# Varying a nanobody against rat CEACAM3

The target is the Ig-like V-type domain of the rat cell adhesion molecule CEACAM3.

Target sequence: LLTIDPVPRHAAKGESVLLQVRNLPEDLRMFIWFKSVYTSQIFKIAEYSRAINYVFRGPAHSGRETVYTNGSLLLQDATEKDTGLYTLQIIYRNFKIETAHVQVSVHT

Starting nanobody, numbered sequentially rather than by an antibody scheme: EVQLVESGGGLVQPGRSLTLSCAASGFTVSSYMMGWYRQAPGKQRELVANIYGGKINYADSVKGRFTISRDNAKNSIYLQMNSLRPEDTALYYCAALDDKRISFYWGQGTQVTVSS

Folding the sequences together gives this model.
């Protein structure tokens, strides 16, 4: 069962937040992180391609994010503007989609 | 600069037909996997149909009722939806997979509502 947990659950300004992914499927083709519940291209932070083992940055990438091949996303130097829902979208080899959301909370 | 623009959604009665269009720019539709997905409120986005390398696939729930097609001259794909049911109500998305860089792109969606 795919799960995502923010670490820490509530971050102070300037802390790093790890969106920790567990049980990323083995049969994925790729995954995409969005800074939104919406999956429009303008919200794309990054996408990982299994075929070439590479992470492409998207328009919403701020330069503070690191994507790991297990699906996890590290956001460094968090601010209140980073608070919100983030979306991980998994595209399977058969092109079926799985979507999960996680809340980032940054306080002053 | 890849863009996908869906159109043709609307409110229709059960049993009627509707054609969705997806105009692509920034790439050639014949060289990508092109597909239609849909998402009903509270549900995961699901594959409806795709076309890739001359092969066409349909979800079991739409086989025999929906037809995907590609027009290379207009750089577009279509979804002909016949015998529409209330269960087909969803936001329909055009999608493209770049087979060189393995990037997946979404359109903004077009709403289809099937109701009496």

All structures and binding effects here are computed, and confirming them would take experiments.

## Step 1: F104→W and Y105→T

Once F104→W and Y105→T are adopted, the binder is predicted to bind far more loosely. Both positions lie in its CDR3 loop, where F104 rests against the target's M30 and I91 and hydrogen bonds through its backbone to target K44 and E47. Next door, Y105 leans on target Q41.

The variant cannot be placed reliably on the target, so its contacts are unknown. Tryptophan may be too bulky, or threonine too short, but the two effects cannot be separated. The starting sequence remains the working design.

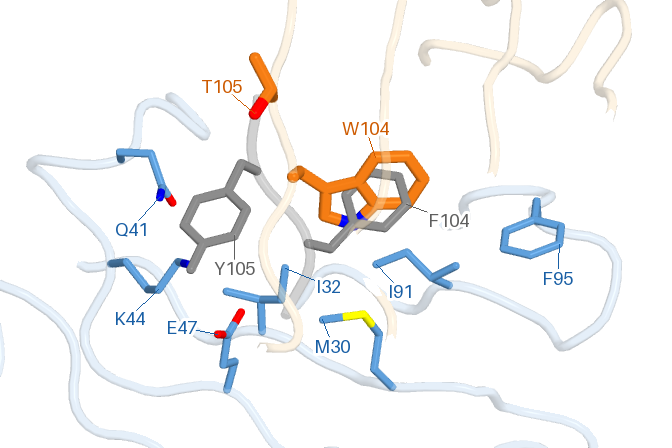
F104→W and Y105→T, with old side chains in gray, new ones in orange, and target residues including M30, Q41 and I91 in blue. Here and below, any dashes link polar atoms that lie close in one sampled model; the description keeps to bonds found in a majority of the models.

## Step 2: S103→K and Y105→N

Introduce S103→K and Y105→N and what you get is a decline in predicted binding. In the working design, S103 of CDR3 hydrogen bonds to target E47, while Y105 lies against target Q41.

A lysine might seem a natural partner for that glutamate, but the variant yields no dependable structure to show whether they meet. Losing the tyrosine ring could also be responsible. Neither substitution is kept.

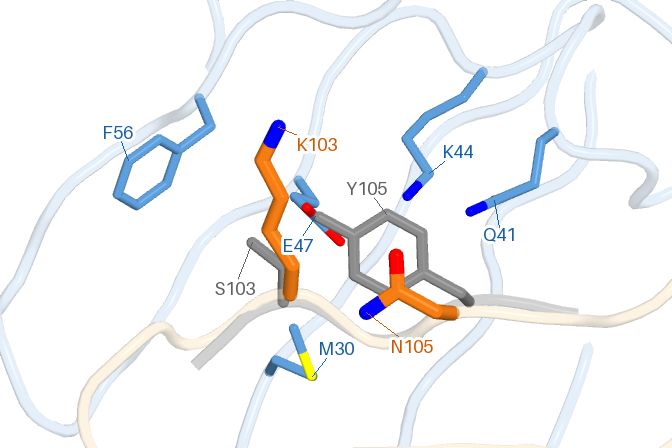
S103→K and Y105→N with target residues including Q41, E47 and F56.

## Step 3: F104→L

The F104→L form of the binder is expected to grip the target less tightly. Leucine still reaches the target's M30 and I91 and also touches I32, but the backbone hydrogen bonds to target K44 and E47 are gone.

Being hydrophobic is apparently not enough here. The flat phenylalanine ring may seat the loop so that its backbone lines up with those polar partners. F104 stays.

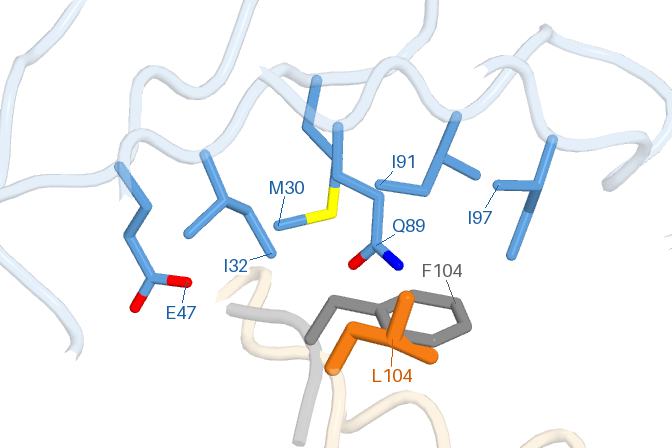
F104→L with target residues including M30, I32, E47 and I91.

## Step 4: S103→Q

Swapping in S103→Q leaves the nanobody about as good a binder, according to the prediction. Glutamine gives up serine's hydrogen bond to target E47 and instead lies against that residue and target F56. Elsewhere, binder L97 picks up target M30, while binder Y105 loses touch with target Q41.

The gains and losses seem to cancel, and the working design keeps its serine.

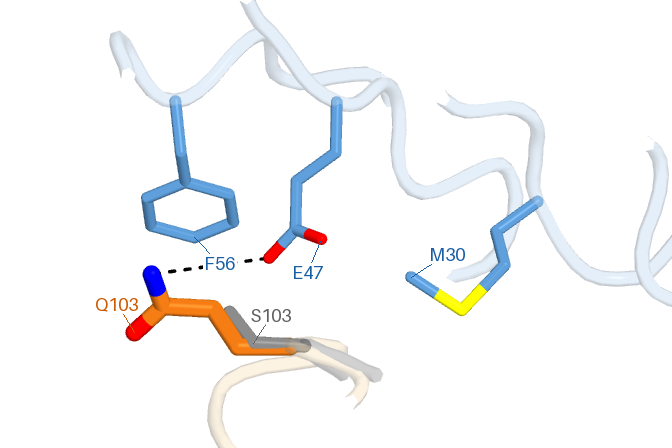
S103→Q beside the target's M30, E47 and F56.

## Step 5: L97→P

Once L97→P is in place, the modelled binder holds the target far more loosely. L97 sits near the start of CDR3 and touches target F95, a ring that the binder's M33 and Y52 also contact.

No trustworthy bound arrangement emerges for the variant. Proline restricts the backbone and lacks an amide hydrogen, so it may distort the base of the loop as well as removing leucine's contact. L97 is retained.

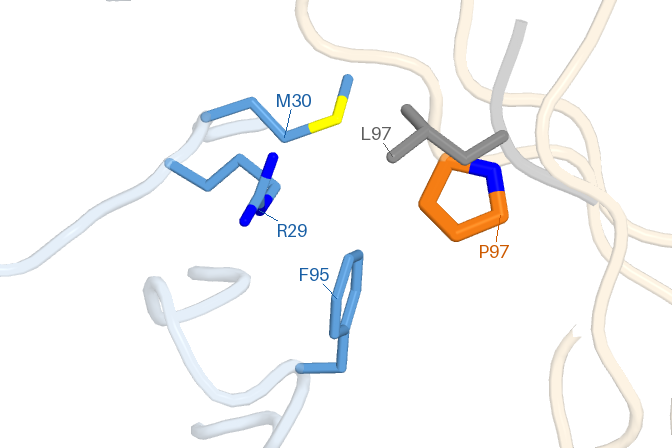
L97→P with the target's R29, M30 and F95.

## Step 6: K100→Y

Introduce K100→Y and the result is an improvement in computed binding. Neither the lysine nor the tyrosine at this CDR3 position makes a lasting contact with the target, so the contacts do not explain the gain.

Removing a positive charge or changing the loop's preferred shape might help, though both ideas are conjecture. Y100 joins the working design.

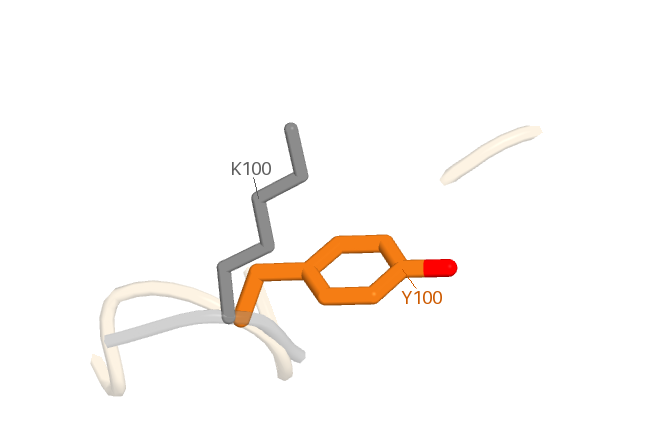
K100→Y, with no target residue near enough to be drawn.

## Step 7: D99→K and S103→H

The form carrying D99→K and S103→H is predicted to grip the target more tightly. Histidine at 103 keeps the hydrogen bond to target E47 and adds contact with target F56, combining what serine and glutamine each offered.

At 99, also in CDR3, the aspartate's salt bridge to target R29 disappears, and lysine finds no regular partner. The binder's framework residue L47 also loses contact with target F95. Histidine looks the likelier source of the gain, although this pair alone cannot establish that. Both substitutions are carried forward.

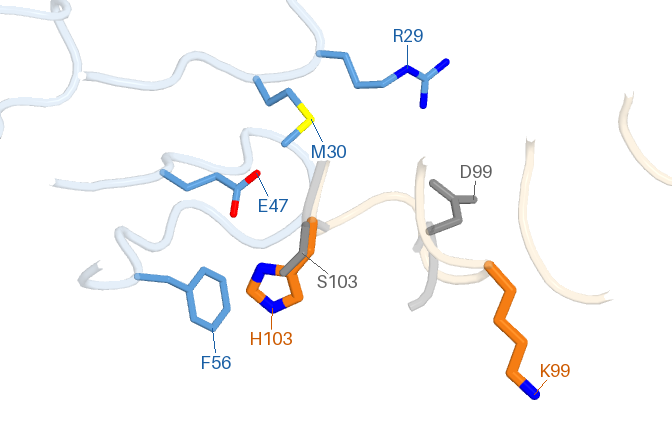
D99→K and S103→H with the target's R29, M30, E47 and F56.

## Step 8: I102→E and F104→V

Swapping in I102→E and F104→V leaves a far weaker predicted binder. In the working design, I102 of CDR3 sits against target F56, and F104 covers target M30 and I91 while making its backbone hydrogen bonds.

How the variant would sit on the target is uncertain. Glutamate would bring a charge to a nonpolar contact near the target's acidic E47, and valine would fill much less space than phenylalanine. Either could be costly, and both are dropped.

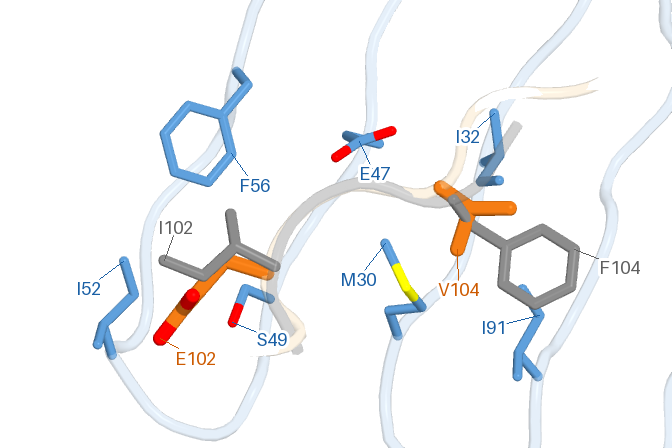
I102→E and F104→V with target residues including M30, E47, F56 and I91.

## Step 9: H103→S

Once H103→S restores the original serine, the binder is expected to bind far more loosely. Serine still hydrogen bonds to target E47, but the contact with target F56 is lost.

Because K99 is unchanged, this step isolates the histidine and suggests that laying its ring against F56 matters. It also supports crediting H103 for the gain in step 7. The working design keeps it.

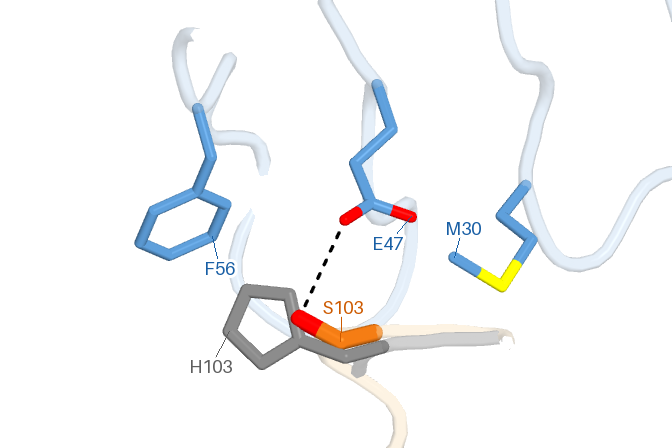
H103→S beside the target's M30, E47 and F56.

## Step 10: R101→D

Introduce R101→D and what you get is a large improvement in predicted binding. The arginine at this CDR3 position puts a positive charge close to the target's own R29. Aspartate instead nestles against R29, forms a salt bridge with it, and makes a backbone hydrogen bond to target S49. The binder's L47 and Y52 also regain contact with target F95.

Turning a repulsion into an attraction probably accounts for much of the effect, and may let the wider interface settle. D101 enters the working design.

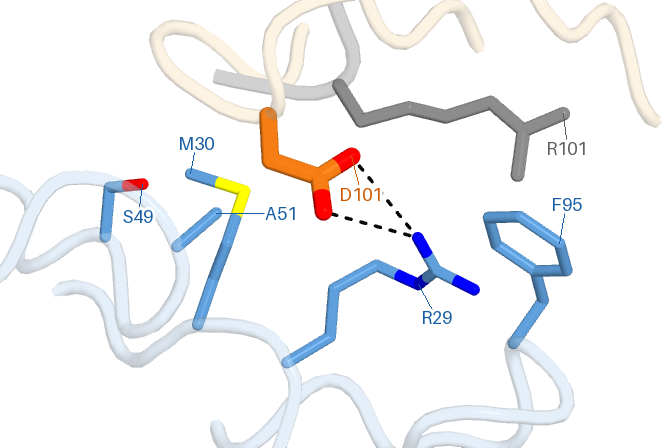
R101→D with target residues including R29, S49 and F95.

## Step 11: H103→I

The H103→I form of the binder grips the modelled target less tightly. Isoleucine touches target E47, but its side chain cannot hydrogen bond, and it misses target F56. The binder's framework residue W106 also loses contact with target T39.

Hydrophobic bulk seems a poor replacement for a polar ring that serves both an acidic and an aromatic neighbour. H103 stays.

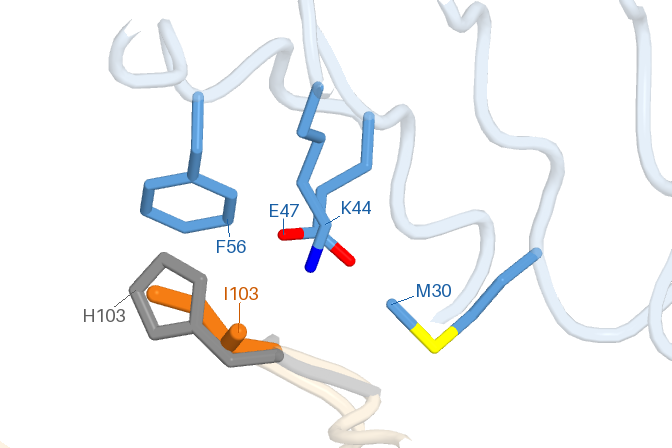
H103→I with the target's M30, K44, E47 and F56.

## Step 12: D101→Q and Y105→Q

Swapping in D101→Q and Y105→Q is predicted to leave a much weaker binder. Q101 keeps the backbone hydrogen bond to target S49, but offers target R29 only a hydrogen bond in place of the salt bridge. Q105 stays against target Q41 and adds a hydrogen bond to it, while binder W106 slips away from target T39.

The lost charge pairing is a plausible cause, though a cost from replacing the tyrosine cannot be excluded. The working design is unchanged.

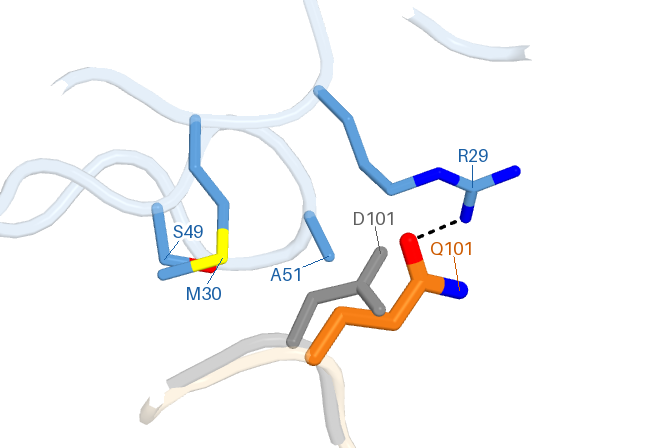
D101→Q with the target's R29, M30, S49 and A51.

## Step 13: Y100→H

Once Y100→H is made, the binder is computed to bind much as before. Tyrosine and histidine both merely graze the target's S49, A51 and I52.

With so little contact, the target probably has little means of telling one ring from the other. Y100 remains in place.

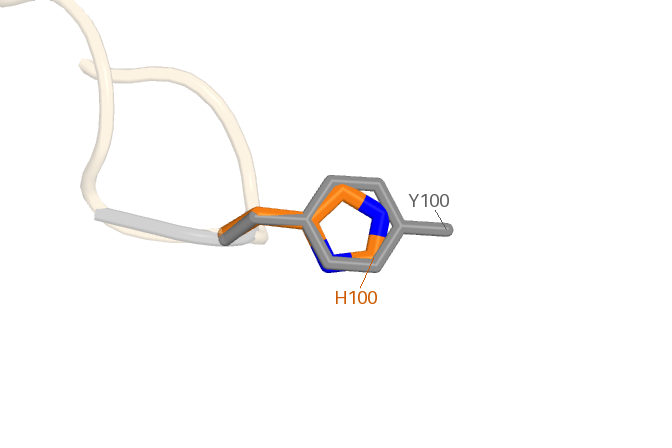
Y100→H, with no target residue close enough to appear.

## Step 14: H103→Q

Introduce H103→Q and predicted binding declines. Glutamine remains against target E47, but makes neither histidine's hydrogen bond to it nor its contact with target F56.

Glutamine did reach F56 in step 4, in a different loop sequence, yet it lacked the hydrogen bond there too and only matched serine. Histidine's advantage appears to lie in doing both jobs at once, and it is kept.

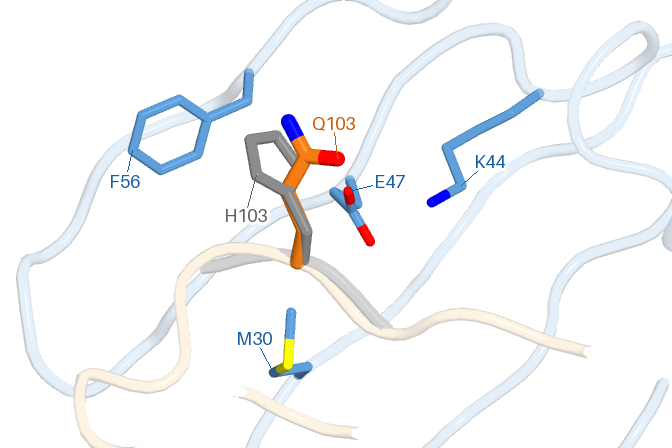
H103→Q with the target's M30, K44, E47 and F56.

## Step 15: L97→W and D101→S

The form with L97→W and D101→S is expected to grip the target far less tightly. Tryptophan keeps leucine's contact with target F95 but trades target M30 for R29. Serine at 101 has no consistent partner, so the salt bridge to target R29 and the backbone bond to target S49 both vanish. Binder F104 also loses a contact with target I32.

As in step 12, a large loss accompanies the removal of D101, but the bulky tryptophan may share the blame. Neither substitution goes forward.

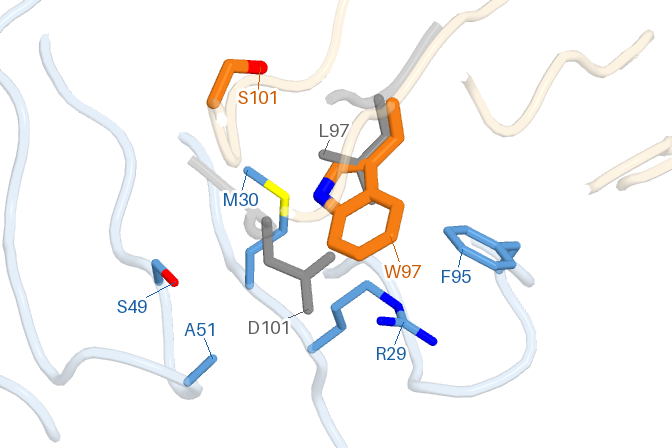
L97→W and D101→S with target residues including R29, M30, S49 and F95.

## Step 16: Y100→M

Swapping in Y100→M leaves a predicted binder of about equal strength. Like tyrosine, methionine only brushes the target's S49, A51 and I52.

Tyrosine, histidine and methionine all fare similarly, which hints that the gain in step 6 came more from removing lysine than from adding a ring. The working design keeps Y100.

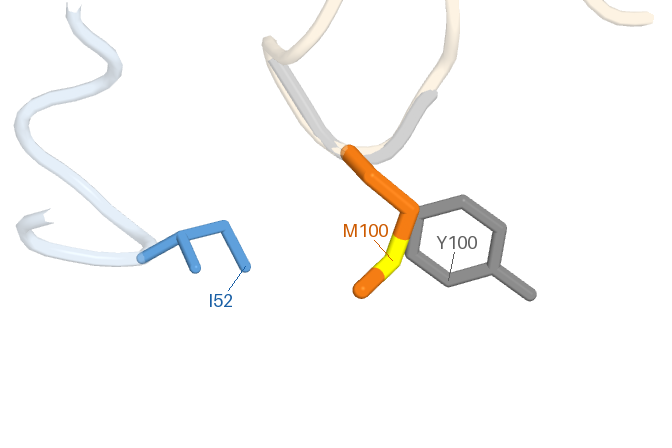
Y100→M, with no target residue within drawing range.

## The final design: D99→K, K100→Y, R101→D and S103→H

The best design overall is the one reached in step 10. It is predicted to bind far better than the start, and its interface is modelled with confidence. All four substitutions lie in CDR3.

Final sequence: EVQLVESGGGLVQPGRSLTLSCAASGFTVSSYMMGWYRQAPGKQRELVANIYGGKINYADSVKGRFTISRDNAKNSIYLQMNSLRPEDTALYYCAALDKYDIHFYWGQGTQVTVSS

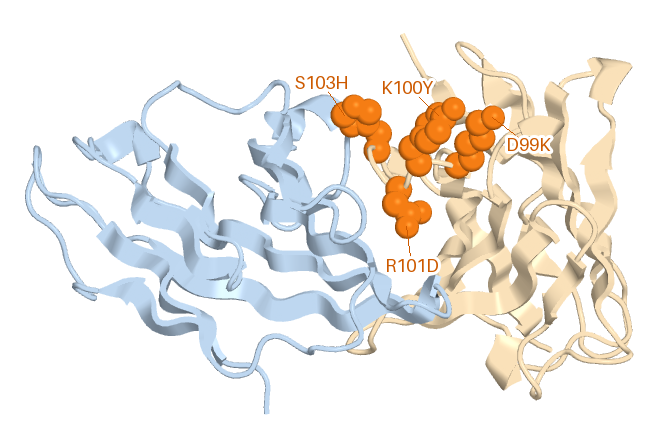
The whole final complex, with the target in pale blue, the binder in pale orange, and side chains that differ from the start as orange spheres.

## What this target wants from a binder

The predictions favor a CDR3 that matches a mixed charged and hydrophobic surface. At binder position 101, they prefer aspartate, whose negative charge pairs with target R29. At 103, they prefer histidine, which hydrogen bonds to target E47 while touching F56. At 104, they favor phenylalanine, with its ring on the target's M30, I32 and I91 and its backbone bonded to K44 and E47.

Around this core, binder I102 meets target F56, binder Y105 meets target Q41, and the binder's M33, L47, Y52 and L97 gather around target F95. The framework adds hydrogen bonds from Y37, Q44, R45 and W106, although no step tests those positions. Binder position 100 is tolerant, accepting tyrosine, histidine or methionine. K99 arrives alongside H103 and has no demonstrated benefit of its own.

The predictions argue against a positive charge facing target R29, proline at binder position 97, leucine at 104, and serine, glutamine or isoleucine in place of H103. Substitutions at 102 and 105 appear only in unfavorable pairs, so their individual costs are unknown, and keeping isoleucine and tyrosine there is the cautious choice.